Q: A phenylalanine sits among acidic and hydrophobic residues at this site on an EF-hand domain-containing protein, the target for a two-helix minibinder.

Target sequence: MIKGRLKNGFDIILQDEAVDDFEVFEALCDLEGDDADMKQILFIYRRLLGKEQYEALKAYLTEKDGRISLTEMMEILEEILGMSNETKNS

Starting binder: SEEEREELESKIWRLRVIILYLGLDENYLRRVGKATPRIIRFLERMMRRLEKKVAELKKKLAEA

Predicted starting complex, target first:
């Protein structure tokens, strides 16, 4: 279990099952292609966060900003994936 | 072209997402004691390949 806090103040918990996950890896390989299906991004969000946290994150953004920015969601994915690297200071 | 620029930016972002996940996976495997040399070499080789692609795409973006 990996815990982190996004820049916007939202707390995230990544389950070990979402890390080292072949289904996530398969979706990522699809993203490498020129014909990538953006629905794979949605799958990755849901797989990493679980349905409950994913919906809670969207609700949090809606409450704070009145909308869900595509740019902010993209930045949030980068923050989520970089959380375990925060414990290494080099 | 503007369409070419948008496609390059999208691909760069997607590749960065992949690179980040591979790093997360490597860190996890090391923490739980499952980081065999074979798996680590696979992950790092993929990360290096993708980083080269990102660098190449950034050059193309500068031209577009």
């Amino acid at each position: 279990m990996i815990k982190g806090r996004l820049k916007n103040g939202f707390d995230i918990i990544l389950q070990d099952e979402a890390v080292d996950d072949f289904e996530v890896f398969e979706a990522l390989c699809d993203l490498e292609g020129d014909d990538a299906d953006m629905k794979q991004i949605l799958f990755i969000y849901r797989r990493l966060l679980g349905k409950e946290q994913y919906e809670a994150l969207k609700a949090y953004l809606t409450e704070k900003d009145g909308r869900i920015s595509l740019t902010e969601m993209m930045e949030i994915l980068e923050e989520i994936l970089g959380m375990s690297n925060e414990t290494k200071n080099s | 072209s503007e369409e070419e620029r948008e496609e390059l930016e999208s691909k760069i972002w997607r590749l960065r997402v992949i690179i980040l996940y591979l790093g997360l996976d490597e860190n996890y495997l090391r923490r739980v004691g499952k980081a065999t040399p074979r798996i680590i070499r696979f992950l790092e080789r993929m990360m290096r390949r993708l980083e080269k692609k990102v660098a190449e795409l950034k050059k193309k973006l500068a031209e577009a």

What kind of evidence is there?

A: All structures and binding effects here are predicted by computation rather than measured at the bench.

Q: What does L20I+D25N do? The binder's Leu20 rests against target Glu78 and Leu81, and its Asp25 lies near the like-charged target Asp20.

A: It is predicted to destabilize the complex severely. No reliable bound arrangement emerges, so contacts cannot explain the loss, and neither substitution can be singled out.

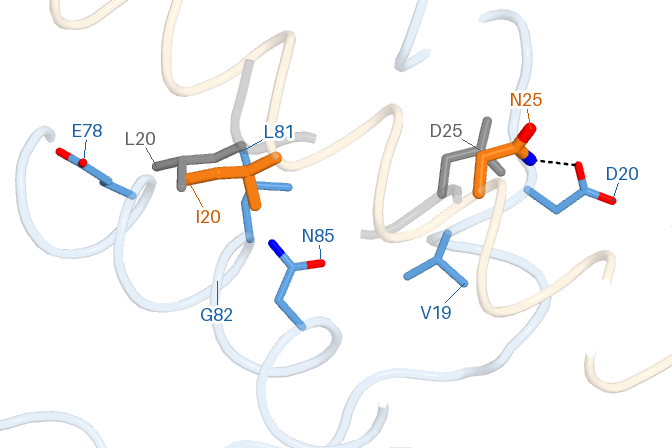
L20I+D25N near target Val19, Asp20, Glu78 and Leu81, with old side chains gray, new ones orange and target residues blue. Only one of the repeated predictions is pictured each time, with dashes for its possible hydrogen bonds; the description keeps to bonds found in a majority of the models.

Q: And K11S+L24E? Binder Lys11 forms a salt bridge with target Asp34, while binder Leu24 touches target Val19 and Ser84.

A: Binding is predicted to weaken greatly, and the binder's placement becomes uncertain. Serine cannot form the salt bridge, and glutamate brings charge to a largely hydrophobic spot; either could contribute.

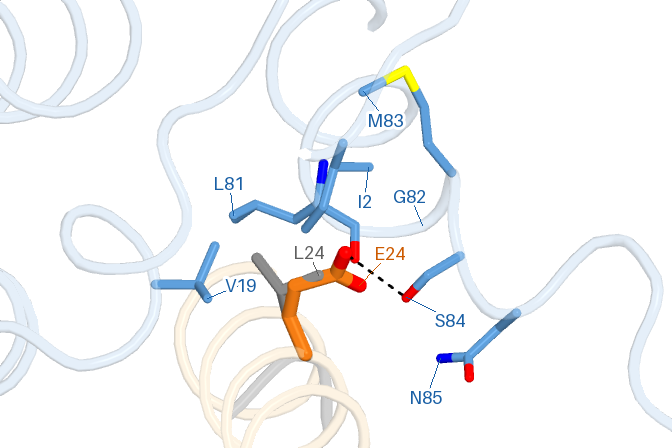
L24E beside target Ile2, Val19, Leu81 and Ser84.

Q: Binder Val17 leans on target Leu77. What happens with V17G?

A: This is predicted to weaken binding, with no dependable model of the interface. Glycine removes the hydrophobic side chain and tends to loosen helices, both plausible costs.

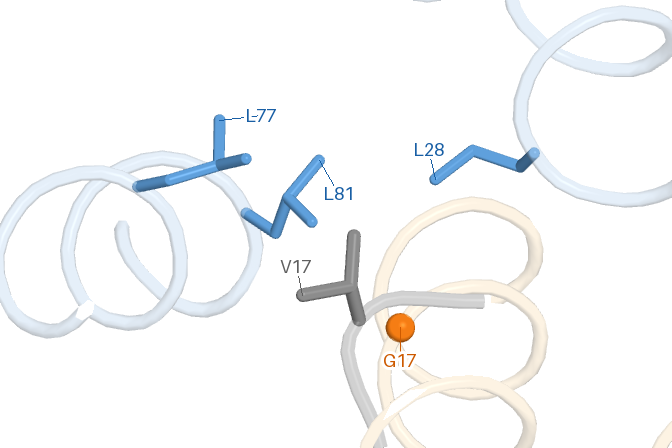
V17G near target Leu28, Leu77 and Leu81.

Q: What about W13F+Y21F? Binder Trp13 contacts target Ile41, Met74 and Leu77 and hydrogen-bonds to Glu78. Binder Tyr21 contacts target Val24, Leu28 and Leu81 and hydrogen-bonds to the backbone of Ala18, Asp20 and Asp21.

A: The pair is predicted to destabilize the complex. The new contacts are uncertain, but phenylalanine lacks both tryptophan's ring NH and tyrosine's hydroxyl, so lost hydrogen bonds may matter.

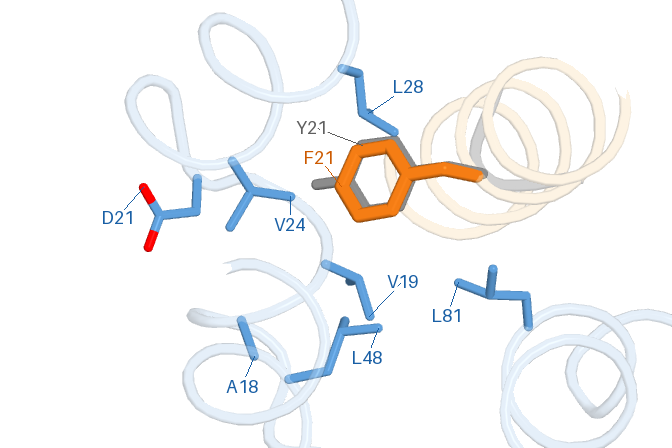
Y21F among target Ala18, Asp21, Val24, Leu28 and Leu81.

Q: In I18K+R31D, binder Ile18 starts against target Leu28 and Glu32, and binder Arg31 grazes target Ile2. How does it fare?

A: Predicted binding is about the same. Binder Lys18 touches target Leu28 and Cys29, and binder Asp31 brushes target Lys88. The salt bridge to target Asp34 disappears, but binder Tyr21 reaches target Phe25, among other shifts that may cancel out. The starting design stays.

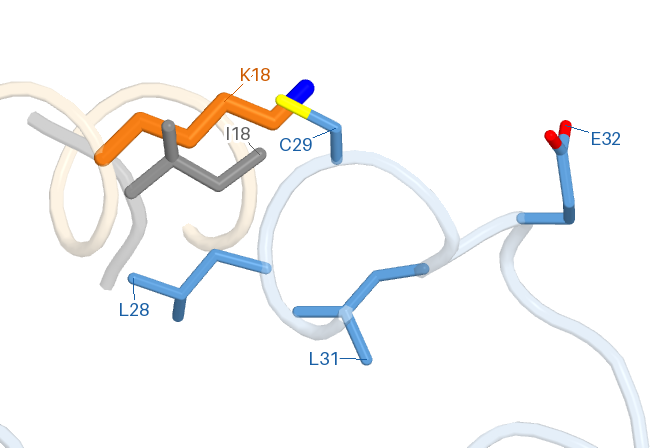
I18K near target Leu28, Cys29, Leu31 and Glu32.

Q: Binder Lys59, on the second helix, has no lasting contact with the target. What does K59R do?

A: It is predicted to leave binding essentially unchanged and is not kept. Arginine preserves the charge and likewise makes no steady contact.

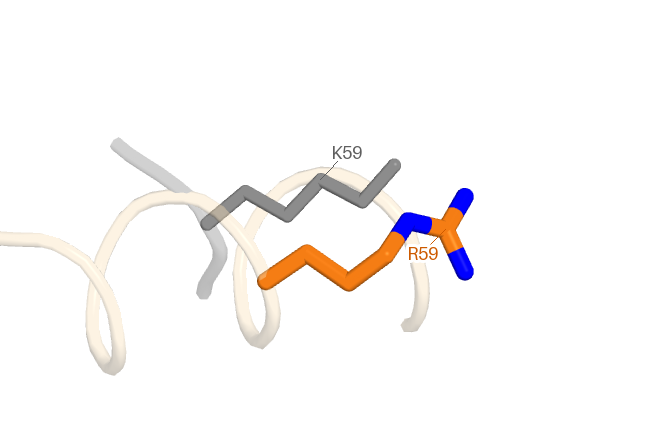
K59R, with no target residue close enough to draw.

Q: How about Y28V+V32K? Binder Tyr28 lies against target Asp16, Val19 and Asp20, while binder Val32 has no regular partner.

A: This variant is predicted to stabilize the complex and becomes the best design so far. Binder Val28 still touches target Asp16 and Val19, and binder Lys32 reaches Asp16, where positive charge may help. Binder Tyr21 shifts its hydrogen bonding to the target's Val19 backbone and gains contact with Phe25. The credit cannot be divided between the substitutions.

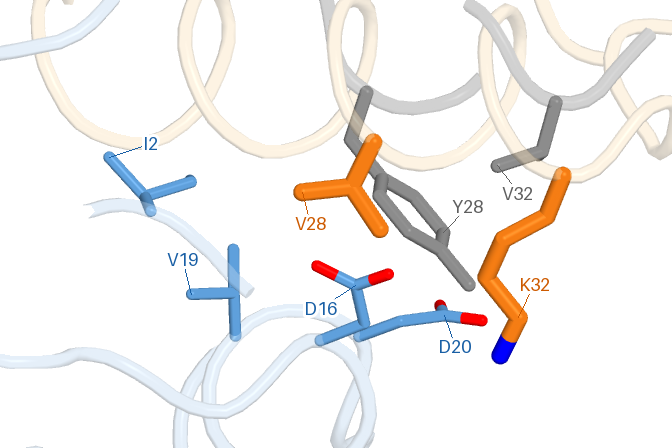
Y28V+V32K near target Ile2, Asp16, Val19 and Asp20.

Q: On that background, binder Asp25 still sits close to target Asp20. What follows from D25L?

A: D25L is predicted to strengthen binding, and it joins Y28V+V32K in the best design so far. Binder Leu25 settles against target Val19 and Asp20. Relieving repulsion and adding hydrophobic contact probably outweigh a lost salt bridge between binder Lys53 and target Glu32.

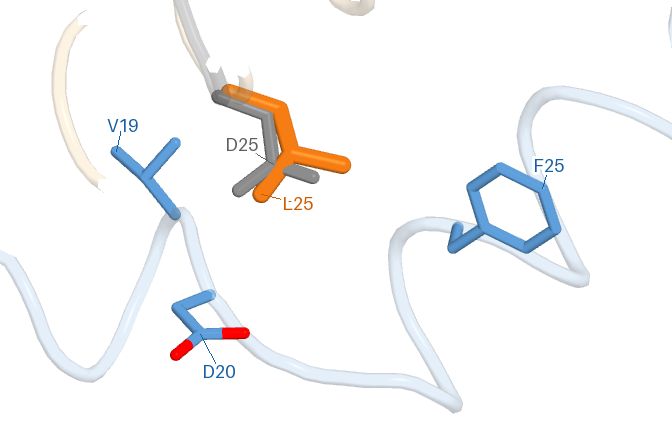
D25L beside target Val19, Asp20 and Phe25.

Q: Binder Leu15 rests on target Glu32, which binder Leu50 only skims. What is the effect of L15V+L50A?

A: The complex is predicted to be strongly destabilized. Binder Val15 hardly reaches target Glu32, and binder Ala50 loses touch. That glutamate also loses its salt bridge to binder Arg49 and its backbone hydrogen bond to binder Lys11. The leucines may together support this polar network.

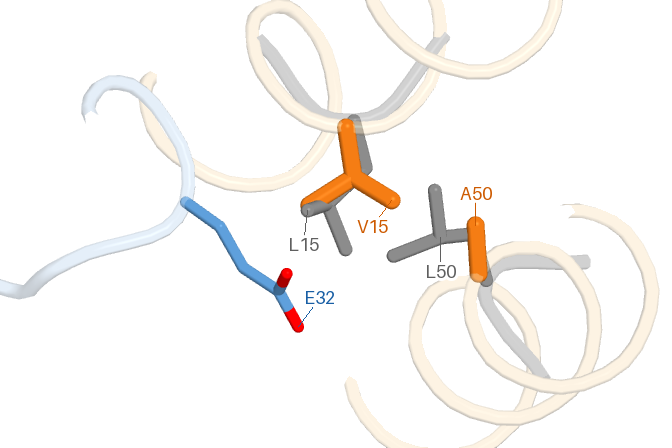
L15V+L50A near target Glu32.

Q: Binder Leu24 now nestles among target Ile2, Val19, Leu81 and Ser84. What about L24W?

A: It is predicted to weaken binding sharply. Tryptophan keeps those partners and adds target Leu14 and Leu48, but binder Val17 loses target Leu77 and binder Tyr21 loses target Leu81. The bulky ring may push the helix out of its seat.

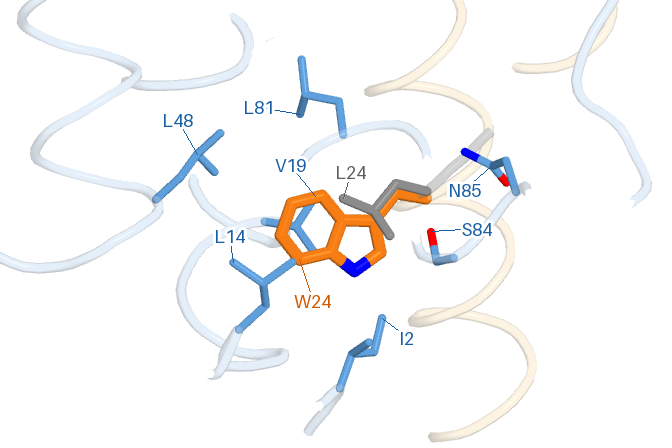
L24W among target Ile2, Leu14, Val19, Leu48, Leu81 and Ser84.

Q: R14I+L24Y changes the same leucine and also binder Arg14, which touches target Leu31 and Ala36 and hydrogen-bonds to the backbone of Leu31 and Gly33. What happens?

A: Binding is predicted to weaken greatly. Binder Ile14 retains only the contact with target Leu31, while binder Tyr24 additionally reaches target Leu14. Lost hydrogen bonds, ring bulk or both could be responsible.

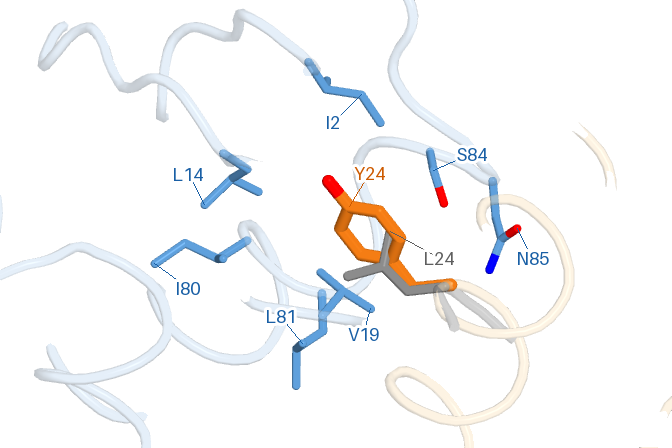
L24Y among target Ile2, Leu14, Val19, Leu81 and Ser84.

Q: And I18Q+L20A? Binder Ile18 covers target Leu28, Leu31 and Glu32; binder Leu20 meets target Glu78 and Leu81.

A: Together they are predicted to destabilize the complex severely. Binder Gln18 gives up target Leu31, while binder Ala20 gives up target Glu78, as does the hydrogen bond from binder Trp13. Reduced hydrophobic packing is a likely cause, though each position's share is unknown.

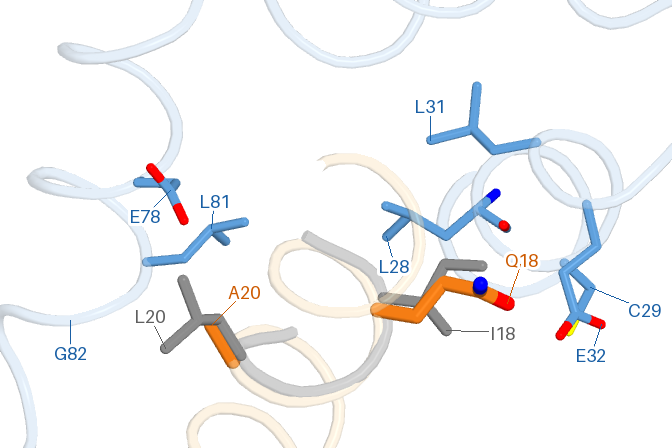
I18Q+L20A near target Leu28, Leu31, Glu32, Glu78 and Leu81.

Q: I18V+L25M alters that isoleucine along with binder Leu25, which lies on target Val19 and Asp20. How does it compare?

A: Much weaker binding is predicted. Binder Met25 keeps leucine's partners, but binder Val18 holds only target Leu28, and binder Lys11 loses its hydrogen bond to the target's Glu32 backbone. This suggests valine is too short, although methionine could also contribute.

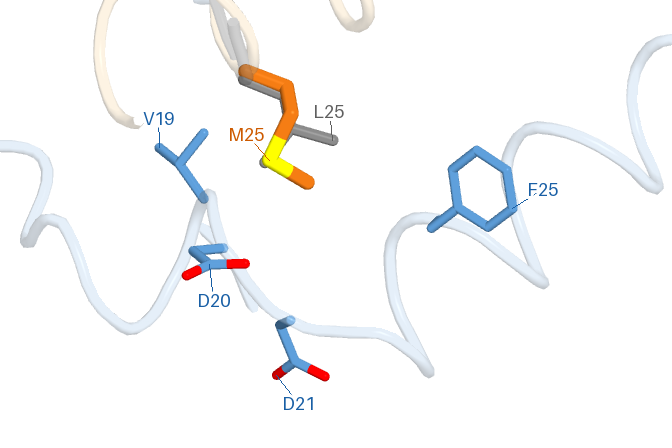
L25M beside target Val19, Asp20, Asp21 and Phe25.

Q: What of L24W+F42M? Binder Leu24 occupies its pocket by target Val19 and Leu81, and binder Phe42 just brushes target Phe25.

A: This is predicted to weaken binding drastically. Binder Met42 remains marginal, while binder Trp24 reaches target Leu14 and Leu48 but loses Ile2. The binder's Val17 and Tyr21 shed the same contacts as with L24W alone, so the tryptophan is probably enough to explain it.

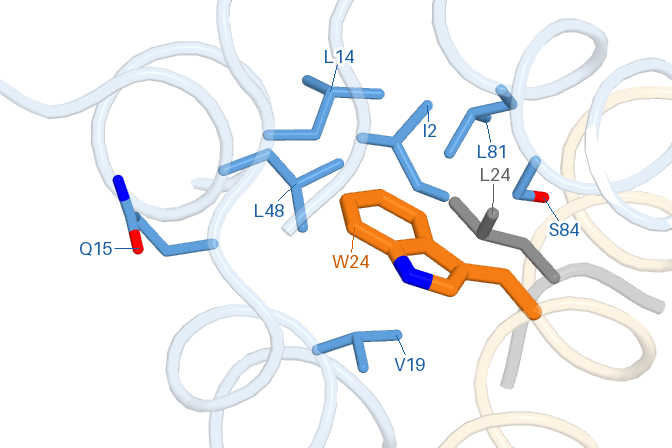
L24W near target Ile2, Leu14, Val19, Leu48 and Leu81.

Q: Binder Leu29 makes glancing contact with target Asp20. What does L29M do?

A: Predicted stability hardly changes, and leucine stays. Methionine touches that aspartate just as lightly, consistent with a position at the interface's edge.

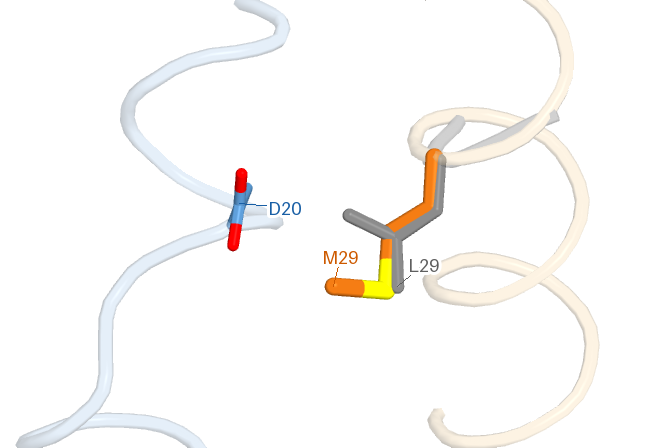
L29M near target Asp20.

Q: What about L24F, where the binder's leucine touches target Ile2, Val19, Leu81 and Ser84?

A: It is predicted to destabilize the complex, though less than tryptophan does. Phenylalanine keeps those partners and adds target Leu14, and binder Lys53 regains its salt bridge to target Glu32. The contacts do not explain the loss; a flat ring may simply fit less well than leucine.

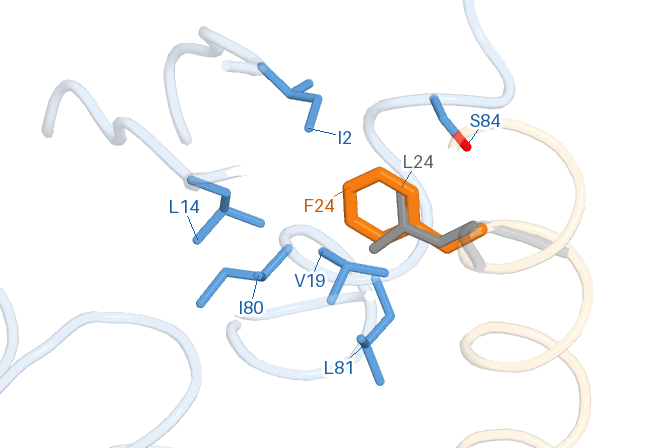
L24F among target Ile2, Leu14, Val19, Leu81 and Ser84.

Q: Binder Val17 currently touches target Leu77 and Leu81. What happens with V17L?

A: The substitution is predicted to strengthen binding and is carried forward. Binder Leu17 lies against target Glu78 and Leu81, and binder Lys53 pairs with target Glu32 again, although both binder Leu17 and Trp13 are now off target Leu77. Leucine may fill the space better, and it favors helices more than valine does.

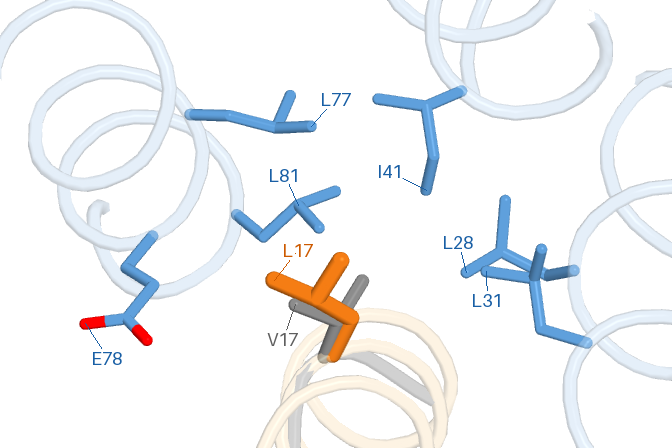
V17L among target Leu28, Leu31, Ile41, Leu77, Glu78 and Leu81.

Q: Which design comes out best overall?

A: The one combining V17L+D25L+Y28V+V32K, which is predicted to bind far more strongly than the start, with a confidently modelled interface.

Final binder: SEEEREELESKIWRLRLIILYLGLLENVLRRKGKATPRIIRFLERMMRRLEKKVAELKKKLAEA

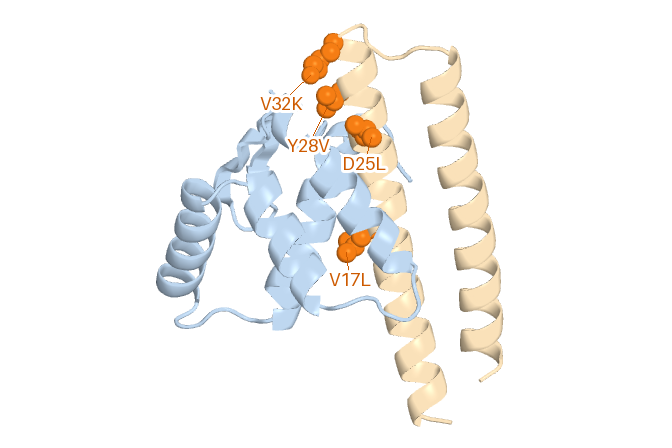
The final complex, with the target pale blue, the binder pale orange and side chains that differ from the start as orange spheres.

Q: What does this target want from a binder?

A: The predictions favor a helix with a hydrophobic face of well-matched size. Binder Leu17, Ile18, Leu20 and Tyr21 cover the surface around target Leu28 and Leu81, while binder Trp13 meets target Ile41 and Met74. Leucine is preferred at binder position 24, and also at 25, over an aspartate facing target Asp20. Binder Val28 and Lys32 are favored as a pair near target Asp16.

Around that core, the modelled interface matches positive side chains to target acids: binder Lys11 with Asp34, Arg16 with Glu78, Arg31 with Asp16, and Arg49 and Lys53 with Glu32. Binder Arg14 and Tyr21 hydrogen-bond to the target's backbone. Evidence for these roles comes from contacts or paired substitutions, so it is less direct.

The predictions argue against glycine at binder position 17, aromatic rings at 24 and, more tentatively, shorter side chains at 15, 18 and 20. Conservative changes at 29 and 59 make little difference, and touching more target residues does not by itself improve predicted binding.